# Designing an antibody against a plant proteinase inhibitor

The target, a proteinase inhibitor from Mesangiospermae: MSGPHCFGKQAWPELLGEKAEVAKETIERENPSVRARFIKQGHYRTMDYRCDRVWVWTTEGQTGVVVEVPKVG

The starting antibody Fv, numbered sequentially along each chain: VH: QVQLVQSGAEVKKPGSSVKVSCKASGYTFSDFELHWVRQAPGQGLEWMGVIIPSSGDADYNQRFKGRVTITADESTSTAYMELSSLRSEDTAVYYCARSKDYYDFIAYWGQGTLVTVSS VL: DIVMTQTPLSLSVTPGQPASISCRSSRSLLNIGGDNMLHWYLQKPGQSPQLLIYKASNRHIGVPDRFSGSGSGTDFTLKISRVEAEDVGVYYCSQKLQELETFGQGTKLEIK

Predicted structure:
Amino acid sequence: MSGPHCFGKQAWPELLGEKAEVAKETIERENPSVRARFIKQGHYRTMDYRCDRVWVWTTEGQTGVVVEVPKVG
Amino acid sequence: QVQLVQSGAEVKKPGSSVKVSCKASGYTFSDFELHWVRQAPGQGLEWMGVIIPSSGDADYNQRFKGRVTITADESTSTAYMELSSLRSEDTAVYYCARSKDYYDFIAYWGQGTLVTVSS
Amino acid sequence: DIVMTQTPLSLSVTPGQPASISCRSSRSLLNIGGDNMLHWYLQKPGQSPQLLIYKASNRHIGVPDRFSGSGSGTDFTLKISRVEAEDVGVYYCSQKLQELETFGQGTKLEIK
């Protein structure tokens, strides 16, 4: 059984290495149904999956650079 | 065990701001989301927003966005909720609350802080 | 916003008798992982809310087994097999399918 599908753009490989604030602006502009949520590199995440969230790992939380490809989840 | 201890009751005038604190203990503060929920007298629960303490990332119920600011201080294990441009309708008990797991639904609640807005 | 509707809004129950509270959501709470993101809280008089049941049917630690939750999708039920005096208070269902958590209106349970 397939569950509900998330809509819109699902991944931003082009944002790897980008400044955190630019990544958030780009993600939320390109998919208005999601919110980028910053996690500092090395911290935990929940194993759940949500269609309204894009985890963005950065070197310095809300600042620094993106260290993993942002994806919806 | 998880404890969330909030600042004391406040009486405010319309148009002013209030800042409620929430001191956490019994767990690693930086690892868990901290939420704020309010309850007007005799009424139900209304989610206001959440913060990830380690990154400072906060997200808000759009009903309150623009008037509410949620912050966290890792060094003191304390979160804050500031609500500006107060109106009488903002009279409520304000709760801080911790998620059950790192970034999840609420499981542990503070004792609540009564904020009364009257002229 | 996902609207949560509880029925009844109040209950008066003789001690030792069962109680049942219904919660309906405006959209399915089943997430991609197969979990129903529906939770139940009890707010006893003069106290903060406390978690009872999470993900529709899982009892939070320390919650007596007379409390049980069931349901899937949009329709959920909290049951108390034998109501005790300490069970008085207001019961809330909530959803956390999305960042914006929303709550039902509450069901006040009293002992008659």

All structures and binding effects here come from computation, not measurement.

## The heavy and light CDR3 loops

Problem: Heavy Tyr102 rests against the target's Tyr44. What does the swap Tyr102Trp do?

Solution: The modelled interaction gets much weaker than with the parent sequence, our running best. No reliable pose emerges, but the larger ring may not fit.

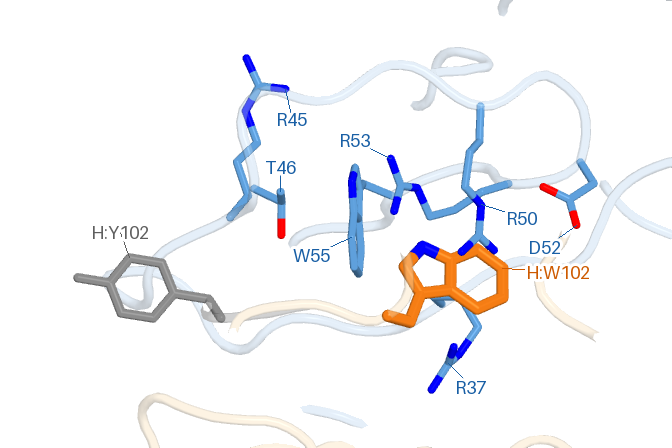
Heavy Tyr102Trp overlaid on the parent pose near target Arg45, Thr46 and Trp55, with the old side chain gray, the new one orange and the target blue. Here and below, any dashes link polar atoms that lie close in one sampled model; the description keeps to bonds found in a majority of the models.

Problem: Light Gln98 lies against the target's Asp52. How does Gln98Phe fare?

Solution: It is predicted to be very damaging, and its placement is uncertain. A greasy ring is probably a poor neighbor for a carboxylate.

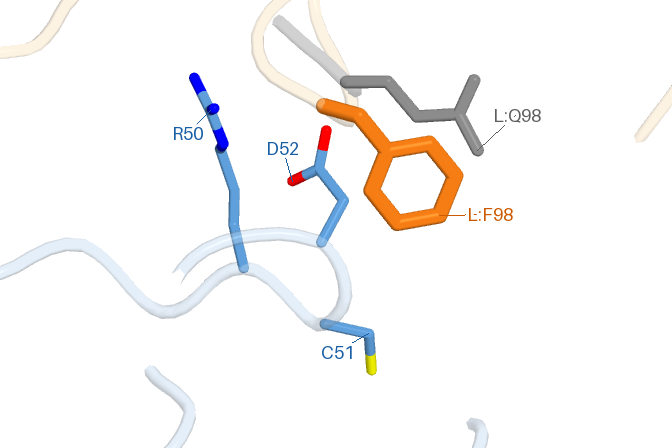
Light Gln98Phe overlaid on the parent pose beside target Arg50, Cys51 and Asp52.

## Heavy CDR2

Problem: Heavy Asp57 sits against the target's Arg37 and Phe38, forming a salt bridge with the arginine. What happens with Asp57Ser?

Solution: The modelled interaction weakens, so the parent sequence stays. The pose is unresolved, but neutral serine cannot make that salt bridge.

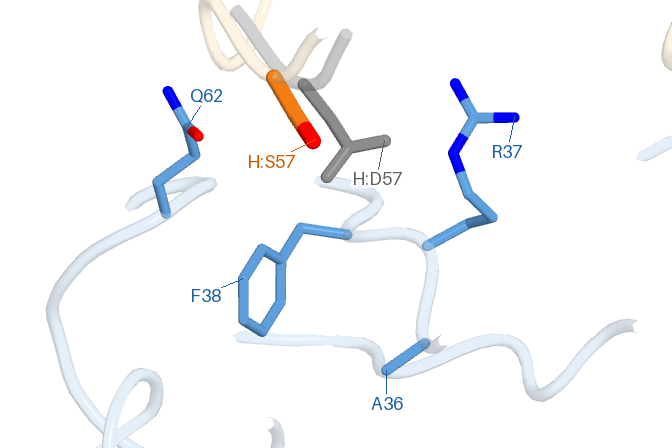
Heavy Asp57Ser overlaid on the parent pose near target Arg37 and Phe38.

Problem: What about heavy Asp57Asn, which puts an amide in place of the carboxylate facing target Arg37?

Solution: Predicted binding falls sharply, again without a dependable pose. Asparagine has nearly the shape of aspartate, which suggests that the charge matters.

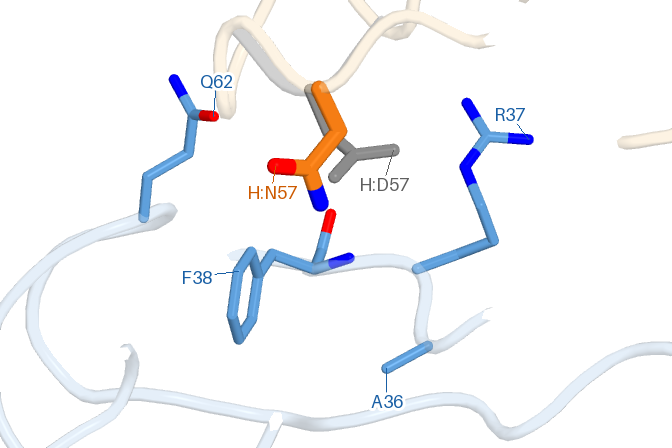
Heavy Asp57Asn overlaid on the parent pose near target Arg37 and Phe38.

## Heavy CDR1 and the CDR3 loops

Problem: Heavy Ser30 only grazes the target's His43. What comes of Ser30Leu?

Solution: This variant is predicted to be damaging. It has no trustworthy pose, and serine's slight contact does not explain the loss.

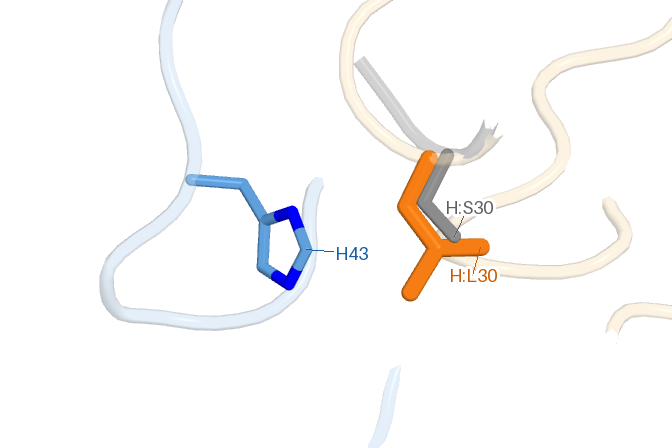
Heavy Ser30Leu overlaid on the parent pose near target His43.

Problem: Light Glu99 forms salt bridges with the target's Arg37 and Arg50, and its backbone hydrogen-bonds to Asp52. How does Glu99Arg compare?

Solution: The modelled interaction becomes far weaker, with no settled pose. Reversing the charge likely turns attraction to those arginines into repulsion.

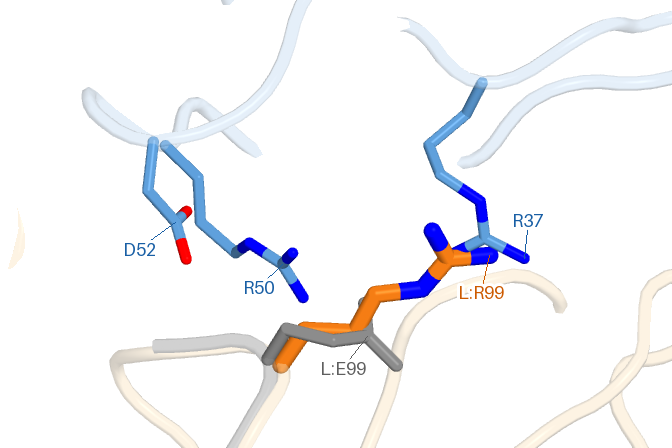
Light Glu99Arg overlaid on the parent pose among target Arg37, Arg50 and Asp52.

Problem: Heavy Tyr103 hydrogen-bonds to the backbone of target Tyr44 and leans on Arg45, Thr46 and Trp55. What follows from Tyr103Ser?

Solution: The modelled interaction gets stronger, and this variant becomes the parent sequence. Serine only brushes target Thr46 and Asp48, and heavy Glu33 loses its salt bridge to Arg37. However, heavy Tyr102 gains a backbone-to-backbone hydrogen bond with target Met47, while heavy Asp104 meets Thr46 and bonds through its backbone to Asp48. Removing the ring seems to let the loop settle differently.

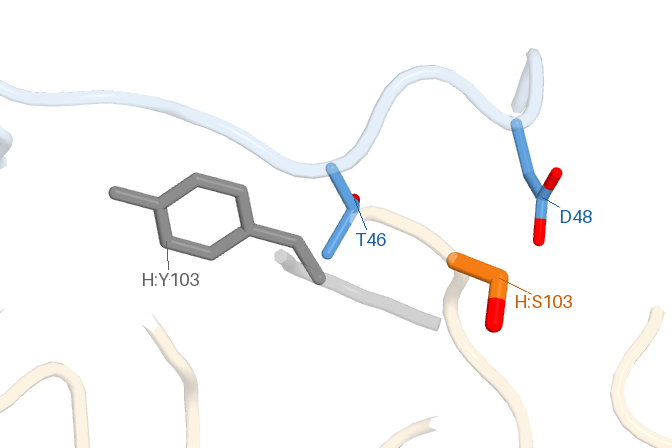
Heavy Tyr103Ser near target Thr46 and Asp48, with the old binder overlaid on the new pose.

Problem: Heavy Asp31 touches the target's Tyr44. What is the effect of Asp31Ala?

Solution: The swap is predicted to be damaging and is dropped. Alanine makes no lasting contact, and the backbone of heavy Asp104 loses its bond to target Asp48. A methyl group probably lacks the reach and polarity this spot favors.

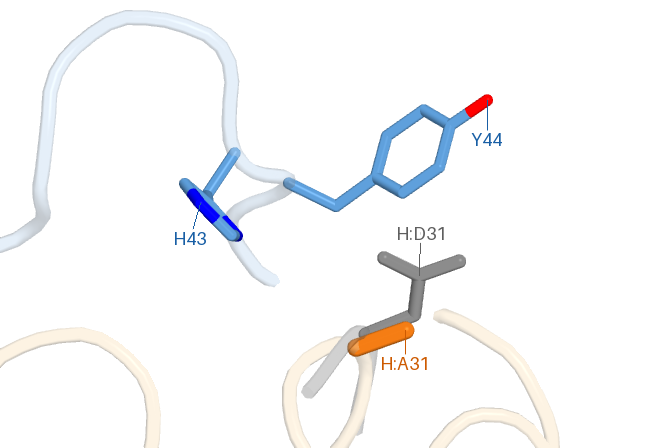
Heavy Asp31Ala beside target His43 and Tyr44.

## Light CDR1

Problem: Light Ile32 nestles against the target's Pro4 and Tyr49. Where does Ile32Pro lead?

Solution: It is predicted to be advantageous and joins the parent sequence. Proline contacts target Tyr49 and Cys51, and light Asn31 gains a hydrogen bond to the Tyr49 backbone, although heavy Asp104 loses its backbone bond to Asp48. Proline's rigid ring may hold the loop in a helpful shape.

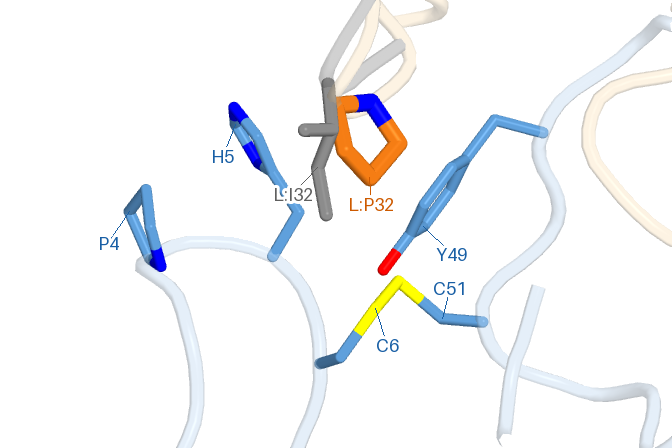
Light Ile32Pro near target Pro4, Tyr49 and Cys51.

Problem: Light Asp35 has no persistent contact with the target. What does Asp35Asn change?

Solution: The modelled interaction strengthens, so this swap is carried forward too. Asparagine also stays clear of the target, but light Met37 now touches target Asp48, and heavy Asp104 hydrogen-bonds to Thr46 and regains its backbone bond to Asp48. The effect looks indirect: removing a negative charge may ease the approach to Asp48.

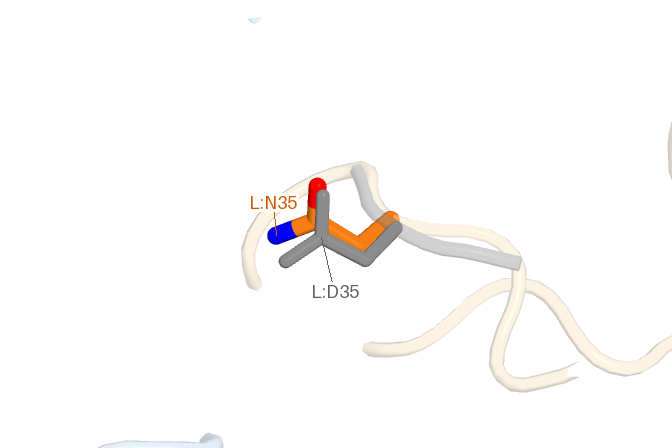
Light Asp35Asn, with no target residue close enough to draw.

## Heavy CDR1 and CDR2

Problem: Heavy Asp31 now hydrogen-bonds to target His43 as well as touching Tyr44. How does Asp31Ile do?

Solution: Predicted binding drops steeply, and the parent sequence stands. Isoleucine touches His43 but cannot hydrogen-bond to it. Heavy Ser54 bonds to His43 instead and heavy Glu33 recovers its salt bridge to Arg37, but heavy Tyr102 and Asp104 lose their bonds to target Met47 and Thr46. Taken with alanine, this suggests that position 31 prefers a polar group.

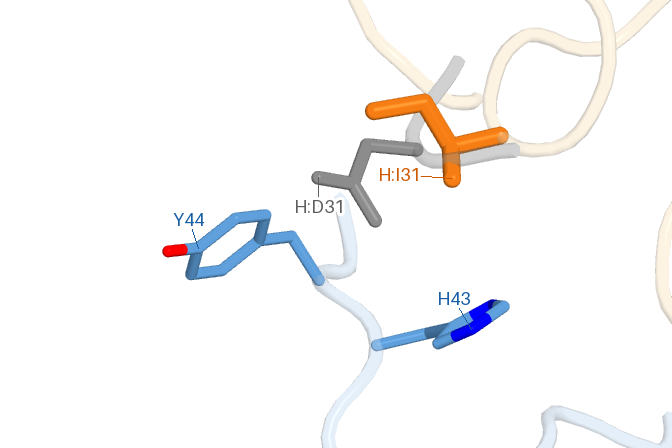
Heavy Asp31Ile beside target His43 and Tyr44.

Problem: Besides its salt bridge, heavy Asp57 now hydrogen-bonds with target Arg37 and the Phe38 backbone, and touches Gln62. What does Asp57Thr bring?

Solution: The modelled interaction is much weaker, and no convincing pose appears. A hydroxyl apparently cannot stand in for the carboxylate.

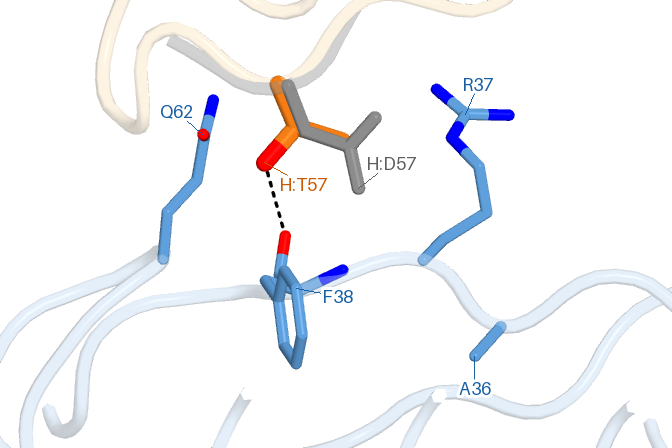
Heavy Asp57Thr near target Arg37, Phe38 and Gln62.

Problem: Heavy Ala58 makes only glancing contact with target Arg37. What happens with Ala58Val?

Solution: It is predicted to be tolerated, with essentially no change, and is not adopted. Valine likewise skims Arg37, so its extra bulk probably finds little to grip. Heavy Asp57 loses its backbone bond to Arg37 and its contact with Gln62, but keeps the salt bridge.

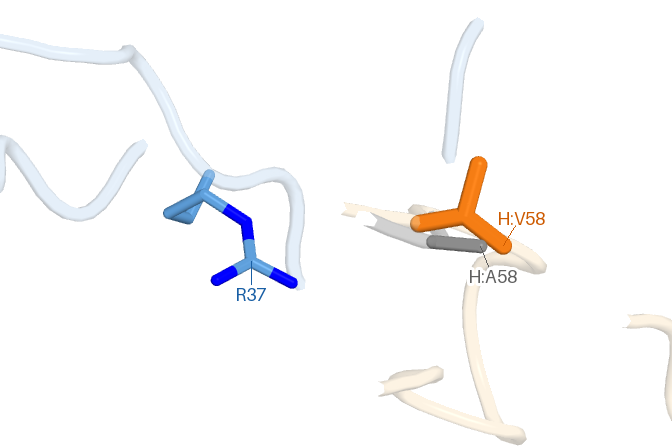
Heavy Ala58Val near target Arg37.

Problem: How does Asp57Trp fare, placing an aromatic ring where heavy Asp57 meets target Arg37, Phe38 and Gln62?

Solution: It is predicted to be severely damaging, and the pose is uncertain. Like the other replacements here, it removes the negative charge, and its bulk may also crowd the site.

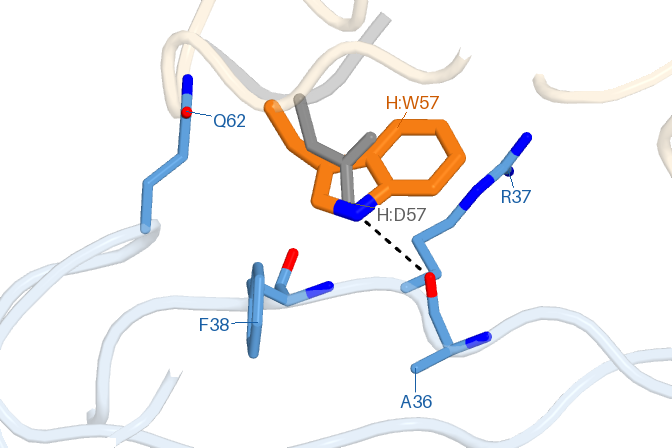
Heavy Asp57Trp near target Arg37, Phe38 and Gln62.

Problem: Heavy Glu33, initially paired with target Arg37, now rests on Thr46. What results from Glu33Tyr?

Solution: The modelled interaction gets far weaker, and the swap is discarded. Without a reliable pose the cause is unclear, though crowding or the lost charge could contribute.

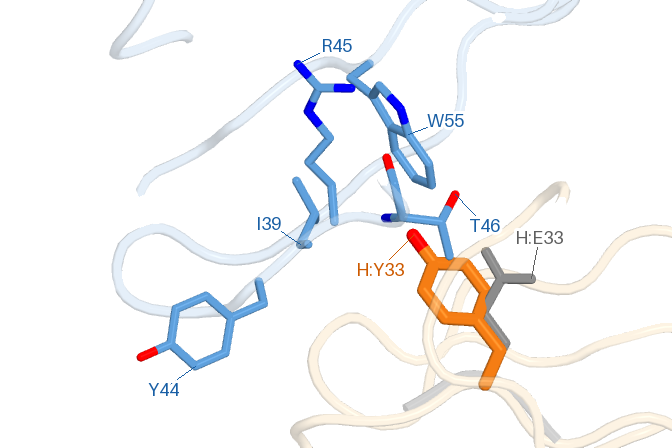
Heavy Glu33Tyr overlaid on the parent pose near target Tyr44, Thr46 and Trp55.

## What this target wants

The best design combines heavy Tyr103Ser with light Ile32Pro/Asp35Asn. It has a confidently modelled interface and is predicted to bind far better than the start.

Its sequence: VH: QVQLVQSGAEVKKPGSSVKVSCKASGYTFSDFELHWVRQAPGQGLEWMGVIIPSSGDADYNQRFKGRVTITADESTSTAYMELSSLRSEDTAVYYCARSKDYSDFIAYWGQGTLVTVSS VL: DIVMTQTPLSLSVTPGQPASISCRSSRSLLNPGGNNMLHWYLQKPGQSPQLLIYKASNRHIGVPDRFSGSGSGTDFTLKISRVEAEDVGVYYCSQKLQELETFGQGTKLEIK

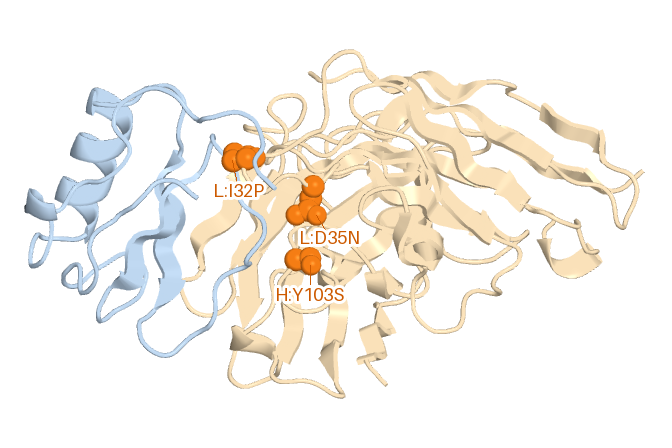
The final complex, with the target pale blue, the binder pale orange and the changed side chains as orange spheres.

The predictions favor acidic side chains facing the target's arginines: heavy Asp57 at Arg37, and light Glu99 at Arg37 and Arg50. Heavy Asp59 also pairs with Arg35, and heavy Asp104 with Arg50 and Arg53, though neither was swapped.

Along the target loop from His43 to Tyr49, the models prefer polar Asp31, Glu33, aromatic Tyr102 and small Ser103 on the heavy chain. On the light chain, they favor rigid Pro32 against Tyr49 and neutral Asn35 just outside the contact surface.

The predictions argue against neutralizing heavy Asp57, reversing the charge of light Glu99, or making heavy Asp31 nonpolar. They also disfavor the bulkier side chains tried at heavy 30, 33 and 102 and light 98.